The target is an alpha/beta hydrolase family protein from Pseudomonadota.

Target sequence: MKKTVYYLPGMGGRLHTGLGRGIHDRNYKIVGRETLGEFQKLAFQDKIDIVKNDLVEHFWYPDAKVVVNSFGAYLFLHAQLTMDPYPGQVLILSPIIGGSNYDEKMMRFYPPRADFLVQAASEGTYPVPLDAQIHVGSEDWQSGPEGVVVFGSAVGIPVTVLDGEGHMMRLDYVGGVLDKHLR

Starting binder sequence: MSPLDKRLLKKLKEFMKSLGIEAVASIKNKIVIVNIESTTDESFEKLAEYVVEKFKGYGVLLIRVN

Backbone model:
Amino acid sequence: MKKTVYYLPGMGGRLHTGLGRGIHDRNYKIVGRETLGEFQKLAFQDKIDIVKNDLVEHFWYPDAKVVVNSFGAYLFLHAQLTMDPYPGQVLILSPIIGGSNYDEKMMRFYPPRADFLVQAASEGTYPVPLDAQIHVGSEDWQSGPEGVVVFGSAVGIPVTVLDGEGHMMRLDYVGGVLDKHLR
Amino acid sequence: MSPLDKRLLKKLKEFMKSLGIEAVASIKNKIVIVNIESTTDESFEKLAEYVVEKFKGYGVLLIRVN
Repeated sequence: MKKTVYYLPGMGGRLHTGLGRGIHDRNYKIVGRETLGEFQKLAFQDKIDIVKNDLVEHFWYPDAKVVVNSFGAYLFLHAQLTMDPYPGQVLILSPIIGGSNYDEKMMRFYPPRADFLVQAASEGTYPVPLDAQIHVGSEDWQSGPEGVVVFGSAVGIPVTVLDGEGHMMRLDYVGGVLDKHLR
Repeated sequence: MSPLDKRLLKKLKEFMKSLGIEAVASIKNKIVIVNIESTTDESFEKLAEYVVEKFKGYGVLLIRVN
């Protein structure tokens, strides 16, 4: 059994399905927080505090592996706001950064504290994780790839935009990125 | 609905009225849903700024038909 990966799935995601299954199938143990049940019911700050404690207690070293997706990425990025630059290795997939673009009904979603990450980035105060990378689809209205690129550029995190892909990027691409990240 | 939720919802409704926005708003499980029947682009952006500032502990969904 290889090392343990810290994994934060998106809203409603489980640690051992979807991307989590991909991690497990590569012989990694998974520890993380599902935004479901009792964890989902916590105040936003309590979720952040739990993620901070998990990282500080168990994953605070240069070779630590972190994978975060969608709202799970939002939790990680908020946890980073009040921590020293994260020393491990972070793969950030289809992240929520702030408010999402809307579809044909002109819908907008603003997560809790929707302005915090963007404000810290624009002010130059975002504590940058030491080894992070972002991947997002060009058609991912939930992440908002334009805003993701702006965020990554402002803080110094490389962003790869997959042409023609939505919030669920194709499996062969994600698998390849995951293989490189987990080596 | 908590007393805080009721107070925030009342203030939100007063703010929307002051901008001429016609909408129905509710709060459930720390999620605010605003179904907007009528607004200008300018008033919609002001509403967006308001909810980001005043509802920081909440998820906010703004749904606009025009």

Every structure and binding effect described here is computed, not measured, and any of them could be mistaken.

### V52Y on helix 2

Val52 sits on the binder's second helix, where its small greasy side chain rests against the target's Tyr110 and Asp115. What happens if V52Y puts a large aromatic ring there?

Predicted binding is far weaker, and the parent stays as it was. The model no longer settles on a trustworthy way for the two proteins to dock, so there are no new contacts to read. A likely reason is size: tyrosine is much bulkier than valine and may not fit a space already shared with Tyr110.

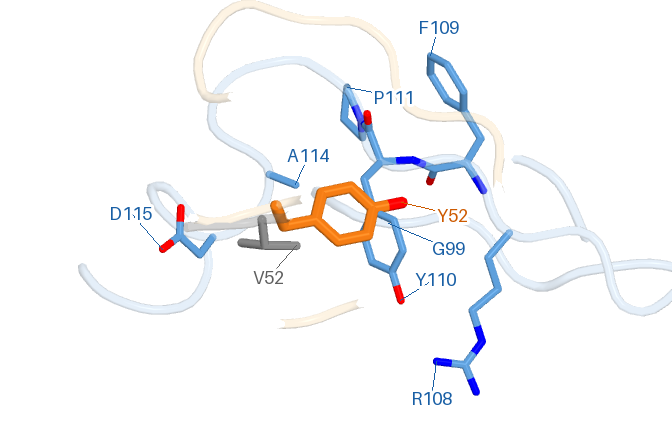
The V52Y swap laid onto the parent's pose, with the old side chain in gray, the new one in orange and target residues including Tyr110 and Asp115 in blue. Dashes in these pictures mark polar contacts in a single prediction; a bond that most other predictions lack is treated as absent in the text.

### L62N on strand 3

Leu62 lies on the binder's third strand. Its backbone pairs with the backbone of the target's Arg108, while its side chain lies against Tyr110. Can L62N, which trades a greasy side chain for a polar one, hold that place?

This design ranks far lower than the parent, which is kept. Asn62 only grazes Arg108 and Tyr110, and the backbone pairing is gone. New contacts appear elsewhere, from binder Glu37 to target Gln40 and from binder Asp41 to target His167, but they don't rescue the prediction. Asparagine probably gives Tyr110 too little greasy surface to rest on.

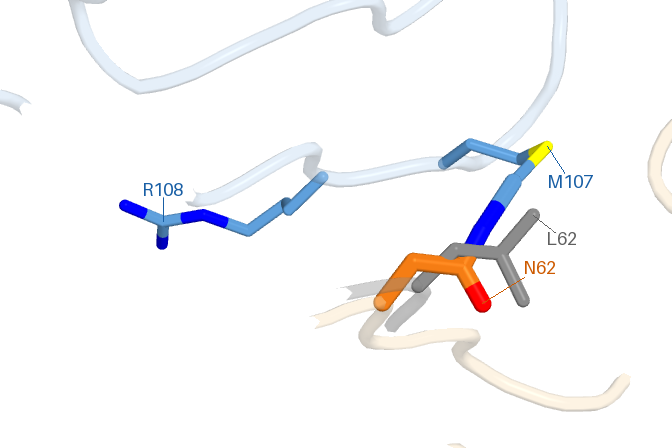
The L62N swap, with the old binder laid onto the new pose, beside the target's Met107 and Arg108.

### L62M on strand 3

The parent still has Leu62 paired with Arg108 and resting on Tyr110. Would L62M, which keeps the side chain greasy but makes it longer and more flexible, do the same job?

Predicted binding comes out far weaker, so leucine stays. No dependable docked pose emerges, and without one the contacts can't explain the loss. All the swap shows is that being greasy is not enough at this position.

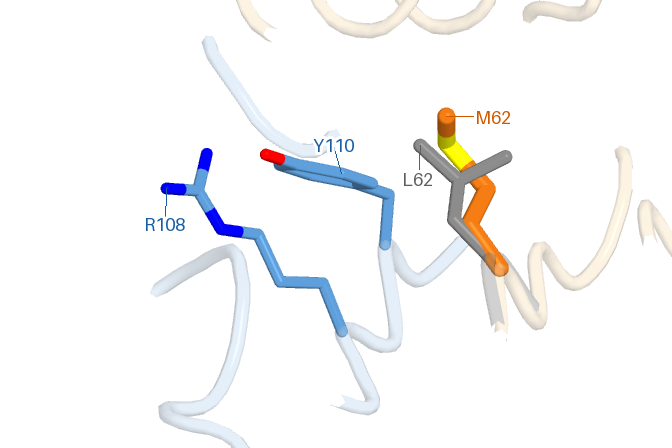
The L62M swap laid onto the parent's pose, beside the target's Arg108 and Tyr110.

### Y58R + L61Y + L62K

Three swaps arrive together. Tyr58, in the loop before strand 3, brushes the target's Tyr110, Pro111 and Pro112. Leu61 rests on Phe109, and Leu62 has its contacts with Arg108 and Tyr110. What does the strand do when all three change?

It moves, yet the design ranks about level with the parent and is not carried forward. Tyr61 now makes backbone pairs with Met106 and Arg108 and lies against Met106 and Met107. Lys62 rests on Tyr110, while Arg58 holds nothing steadily. The old and new contacts may roughly balance, but the shifted pose means no single swap can be judged.

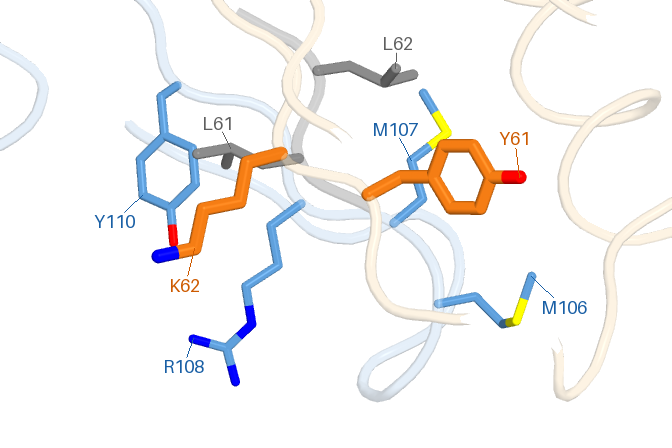
The L61Y and L62K swaps, with the old binder laid onto the new pose, beside the target's Met106, Met107, Arg108 and Tyr110.

### F44L + V51I + I63K

Two of these swaps are on helix 2, where Phe44 lies against the target's Arg108 and Val51 grazes Tyr110. The third is on strand 3, where Ile63 covers Met107. Does reshaping both elements help?

There is no clear change in predicted binding, and the parent remains. Leu44 turns to Phe109 and Gln142, Ile51 takes over the contact with Met107, and Lys63 rests on Tyr110. Binder Asp41 also picks up contacts with Gln142 and His167. One greasy residue covering Met107 in place of another may help explain the even result, though the three effects can't be separated.

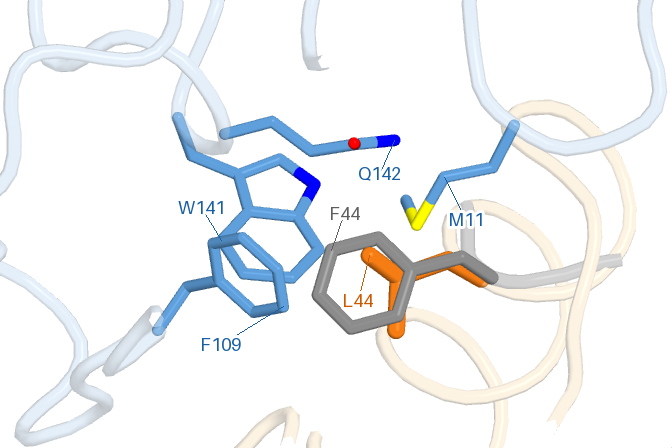
The F44L swap, with the old binder laid onto the new pose, beside target residues including Phe109 and Gln142.

### G59S at the start of strand 3

Gly59 has no side chain and only brushes the target's Phe109, Tyr110 and Pro112. What does G59S, one of the smallest possible additions, do here?

Predicted binding is stronger, and Ser59 joins the parent. The serine rests on Phe109, the pose shifts a little, and the binder's Val51 now lies against Tyr110. A small side chain probably adds contact here without crowding the target.

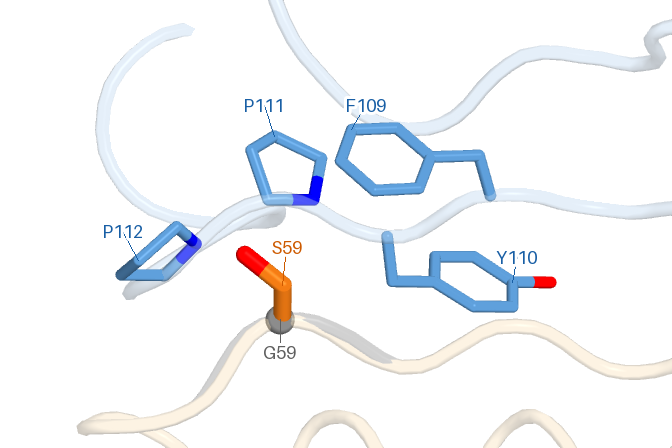
The G59S swap beside the target's Phe109, Tyr110, Pro111 and Pro112.

### G57E in the loop before strand 3

Gly57 barely meets the target, grazing only Pro112. Arg113, which is positively charged, is close by. Does G57E make use of it?

The design ranks higher than the parent and replaces it, so Glu57 now sits alongside Ser59. The new side chain forms a salt bridge with Arg113. Opposite charges are the natural explanation: a loop position that offered almost nothing gains a partner.

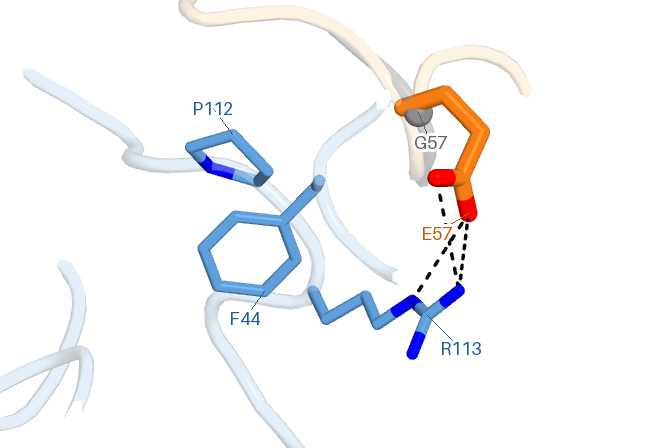
The G57E swap beside the target's Phe44, Pro112 and Arg113.

### Y58L in the loop before strand 3

Tyr58 skims the target's Tyr110, Pro111 and Pro112. Is its aromatic ring needed, or will Y58L serve as well?

Predicted binding is essentially unchanged, and tyrosine is retained. Leu58 skims the same three residues. Nearby, Lys56 loses its two-way backbone pairing with Arg113 but still contacts it, and the side chain of Glu57 reaches the backbone of the target's Gln45. With so light a touch before and after, the side chain at 58 probably contributes little.

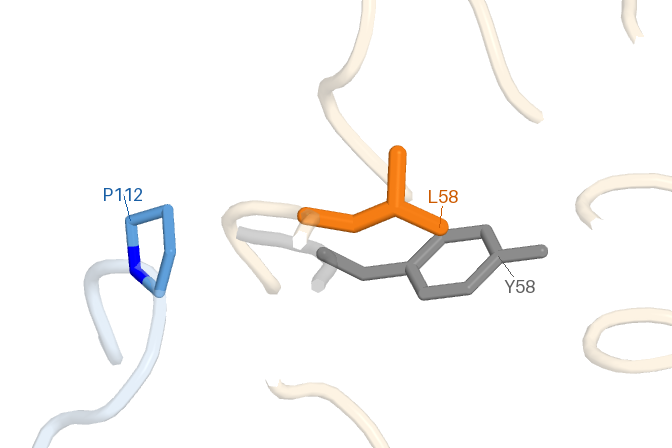
The Y58L swap beside the target's Pro112.

### K56D in the loop after helix 2

Lys56 looks busy. Its backbone pairs with the target's Arg113, its charge meets Asp115, and its side chain lies on Phe116. How much is lost when K56D reverses the charge?

Very little, it seems: the design ranks about the same, and the parent keeps its lysine. Asp56 holds the backbone pairing but loses the salt bridge and the contact with Phe116, and Val52 lets go of Asp115. The surviving backbone link may matter more than the lysine's charge.

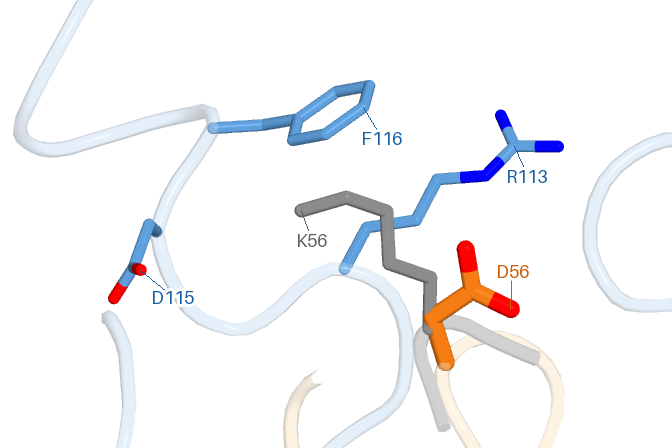
The K56D swap beside the target's Arg113, Asp115 and Phe116.

### N29D + K30Q + L61F

Asn29 and Lys30 sit in a binder loop and hold nothing steadily on the target. Leu61, on strand 3, covers Met107 and Phe109. Can two loop swaps and a larger greasy residue on the strand improve the fit?

Predicted binding is stronger, and all three swaps enter the parent. Asp29 makes a backbone hydrogen bond to Gln40 and lies against Gln40 and Lys41, while Gln30 rests on Leu42. Phe61 covers the same two residues as leucine did. An aromatic ring suits such a greasy patch, and an acid suits the neighborhood of Lys41, but the gain belongs to the trio, not to any one member.

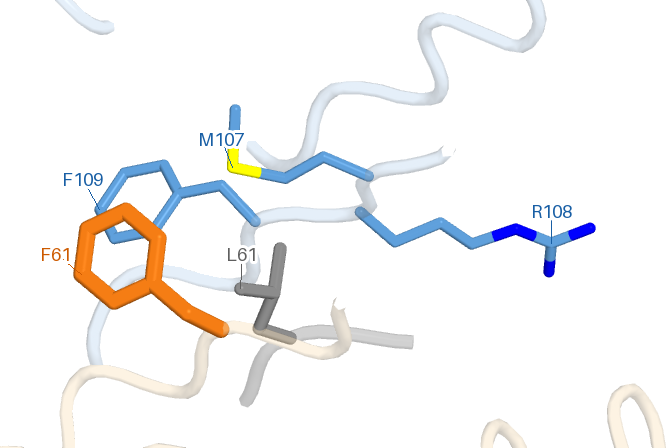
The L61F swap beside the target's Met107, Arg108 and Phe109.

### K56E in the loop after helix 2

In the current parent, Lys56 pairs with and lies against Arg113, and keeps its salt bridge with Asp115. Does K56E, with an acid longer than aspartate, change the picture?

Neither for better nor for worse, as far as the prediction can tell, and lysine stays. Glu56 keeps the backbone pairing, still rests on Arg113 and adds Phe116, but gives up the salt bridge. As with aspartate, the unchanged backbone pairing may be what counts.

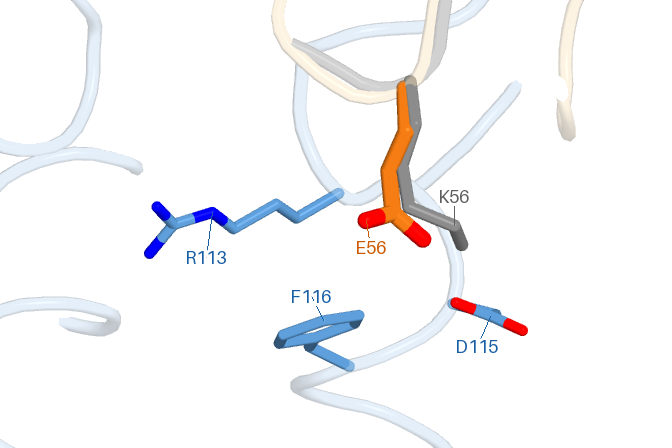
The K56E swap beside the target's Arg113, Asp115 and Phe116.

### E57R + S59M + R64Y

Here Glu57 has its salt bridge with Arg113, Ser59 rests on Phe109, and Arg64, near the end of strand 3, pairs with and covers Met106. What follows when all three are replaced?

The design ranks far lower, and the parent is unchanged. Arg57 merely grazes Pro112, as expected if its positive charge is unwelcome near Arg113. Met59 actually gains neighbors, touching Met11, Phe71, Phe109 and Pro112, and Tyr64 keeps the contacts arginine had. The loss can't be pinned on one swap.

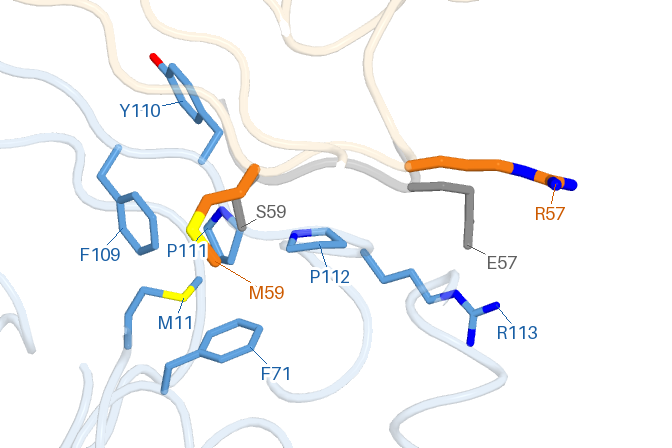
The S59M and E57R swaps beside target residues including Met11, Phe71, Phe109, Pro112 and Arg113.

### L62W on strand 3

In this parent, Leu62's one steady contact is its backbone pairing with Arg108. Could L62W add a broad aromatic surface and keep that pairing?

It does both, and predicted binding is still far weaker, so leucine holds its place. Trp62 lies on Arg108 and Tyr110, but Ala48 loses Tyr110 and Arg64 loses its side-chain contact with Met106. Tryptophan's bulk probably pushes neighboring parts of the binder out of place.

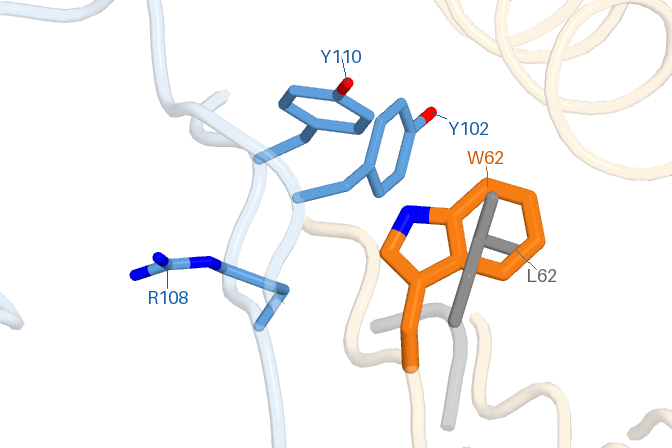
The L62W swap beside the target's Tyr102, Arg108 and Tyr110.

### S59R at the start of strand 3

Ser59 makes a modest contact with Phe109. Would S59R, long and charged, reach further?

It does reach Pro112 as well as Phe109, but the design ranks lower and serine is kept. Contacts fade elsewhere: Asp29 with Lys41, Gln30 with Leu42, and Glu57's packing on Arg113. Arginine may simply be too large for this spot.

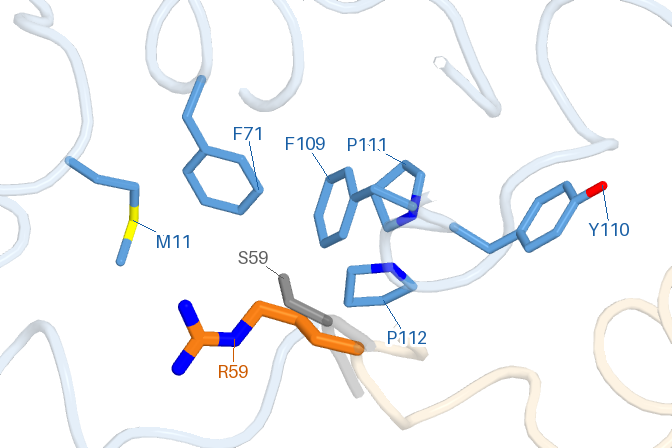
The S59R swap beside target residues including Phe109 and Pro112.

### L62R on strand 3

Leu62 still pairs with Arg108 through its backbone. Can L62R find a polar partner nearby?

It finds one, yet predicted binding is far weaker and the parent stands. Arg62 keeps the backbone pairing, hydrogen-bonds to Tyr110 and lies against it. It also brings one positive charge close to another on Arg108, and that repulsion is a plausible cost.

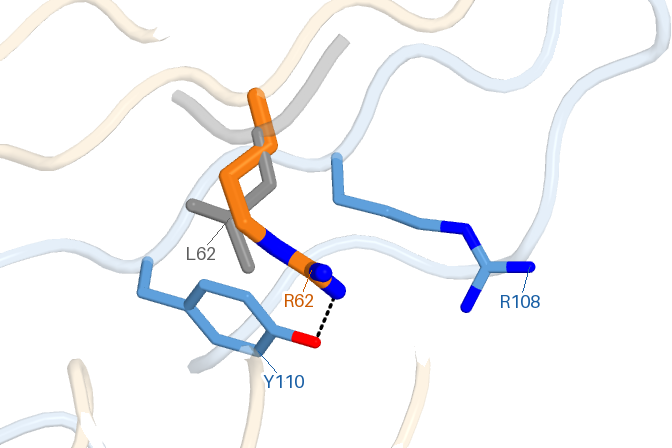
The L62R swap beside the target's Arg108 and Tyr110.

### V60M on strand 3

Val60 pairs with the target's Tyr110, backbone to backbone. Does V60M, with its longer side chain, leave that link intact?

No: the pairing disappears, and the design ranks far lower than the parent, which keeps its valine. The pose shifts, Met60 lies on Arg108 instead, and both Gln30 and Ser59 lose their target contacts. The longer side chain may not fit while the strand stays in register.

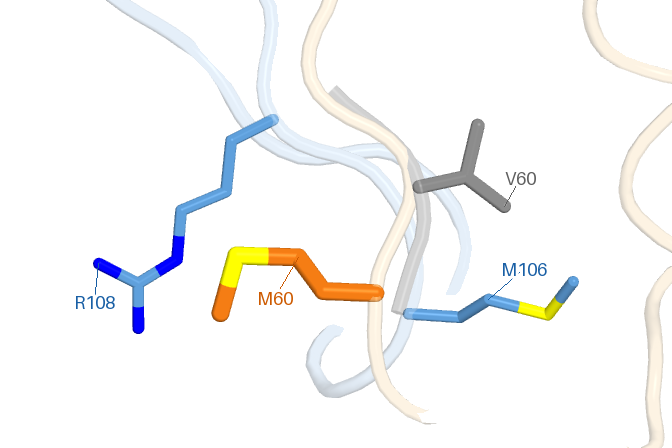
The V60M swap, with the old binder laid onto the new pose, beside the target's Met106 and Arg108.

### What this target wants from a binder

The best design carries N29D, K30Q, G57E, G59S and L61F, and its predicted binding is far stronger than the starting binder's.

Final binder sequence: MSPLDKRLLKKLKEFMKSLGIEAVASIKDQIVIVNIESTTDESFEKLAEYVVEKFKEYSVFLIRVN

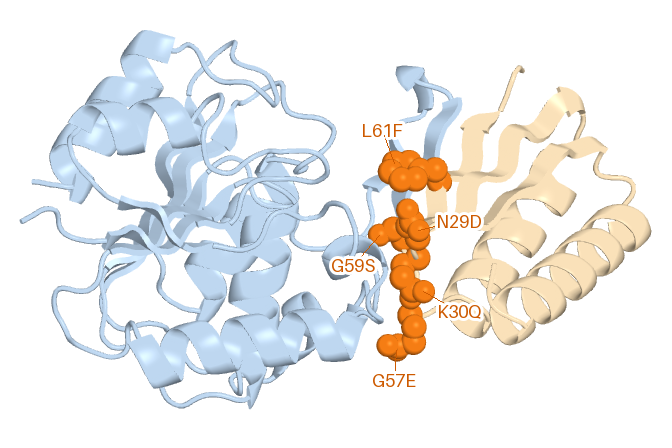
The whole final complex, with the target in pale blue, the binder in pale orange and the side chains that differ from the start as orange spheres.

The predictions favor a binder whose third strand pairs with the target's stretch from Met106 to Tyr110. Position 62 is the strictest: keep leucine, since asparagine, methionine, tryptophan and arginine all fare far worse alone, and lysine was tried only in a group that shifted the pose. Keep valine at 60 too, and avoid tyrosine at 52 on the helix.

At 59, small is best: serine beats glycine, arginine is worse, and methionine appeared only in a losing group. At 57, an acid suits Arg113, while arginine there belonged to that same losing group. Phenylalanine at 61, aspartate at 29 and glutamine at 30 look favorable, but only as a set.

Other places are forgiving. Lysine, aspartate and glutamate perform alike at 56, where the backbone pairing with Arg113 persists, and leucine matches tyrosine at 58. These are the positions where the predictions leave most freedom.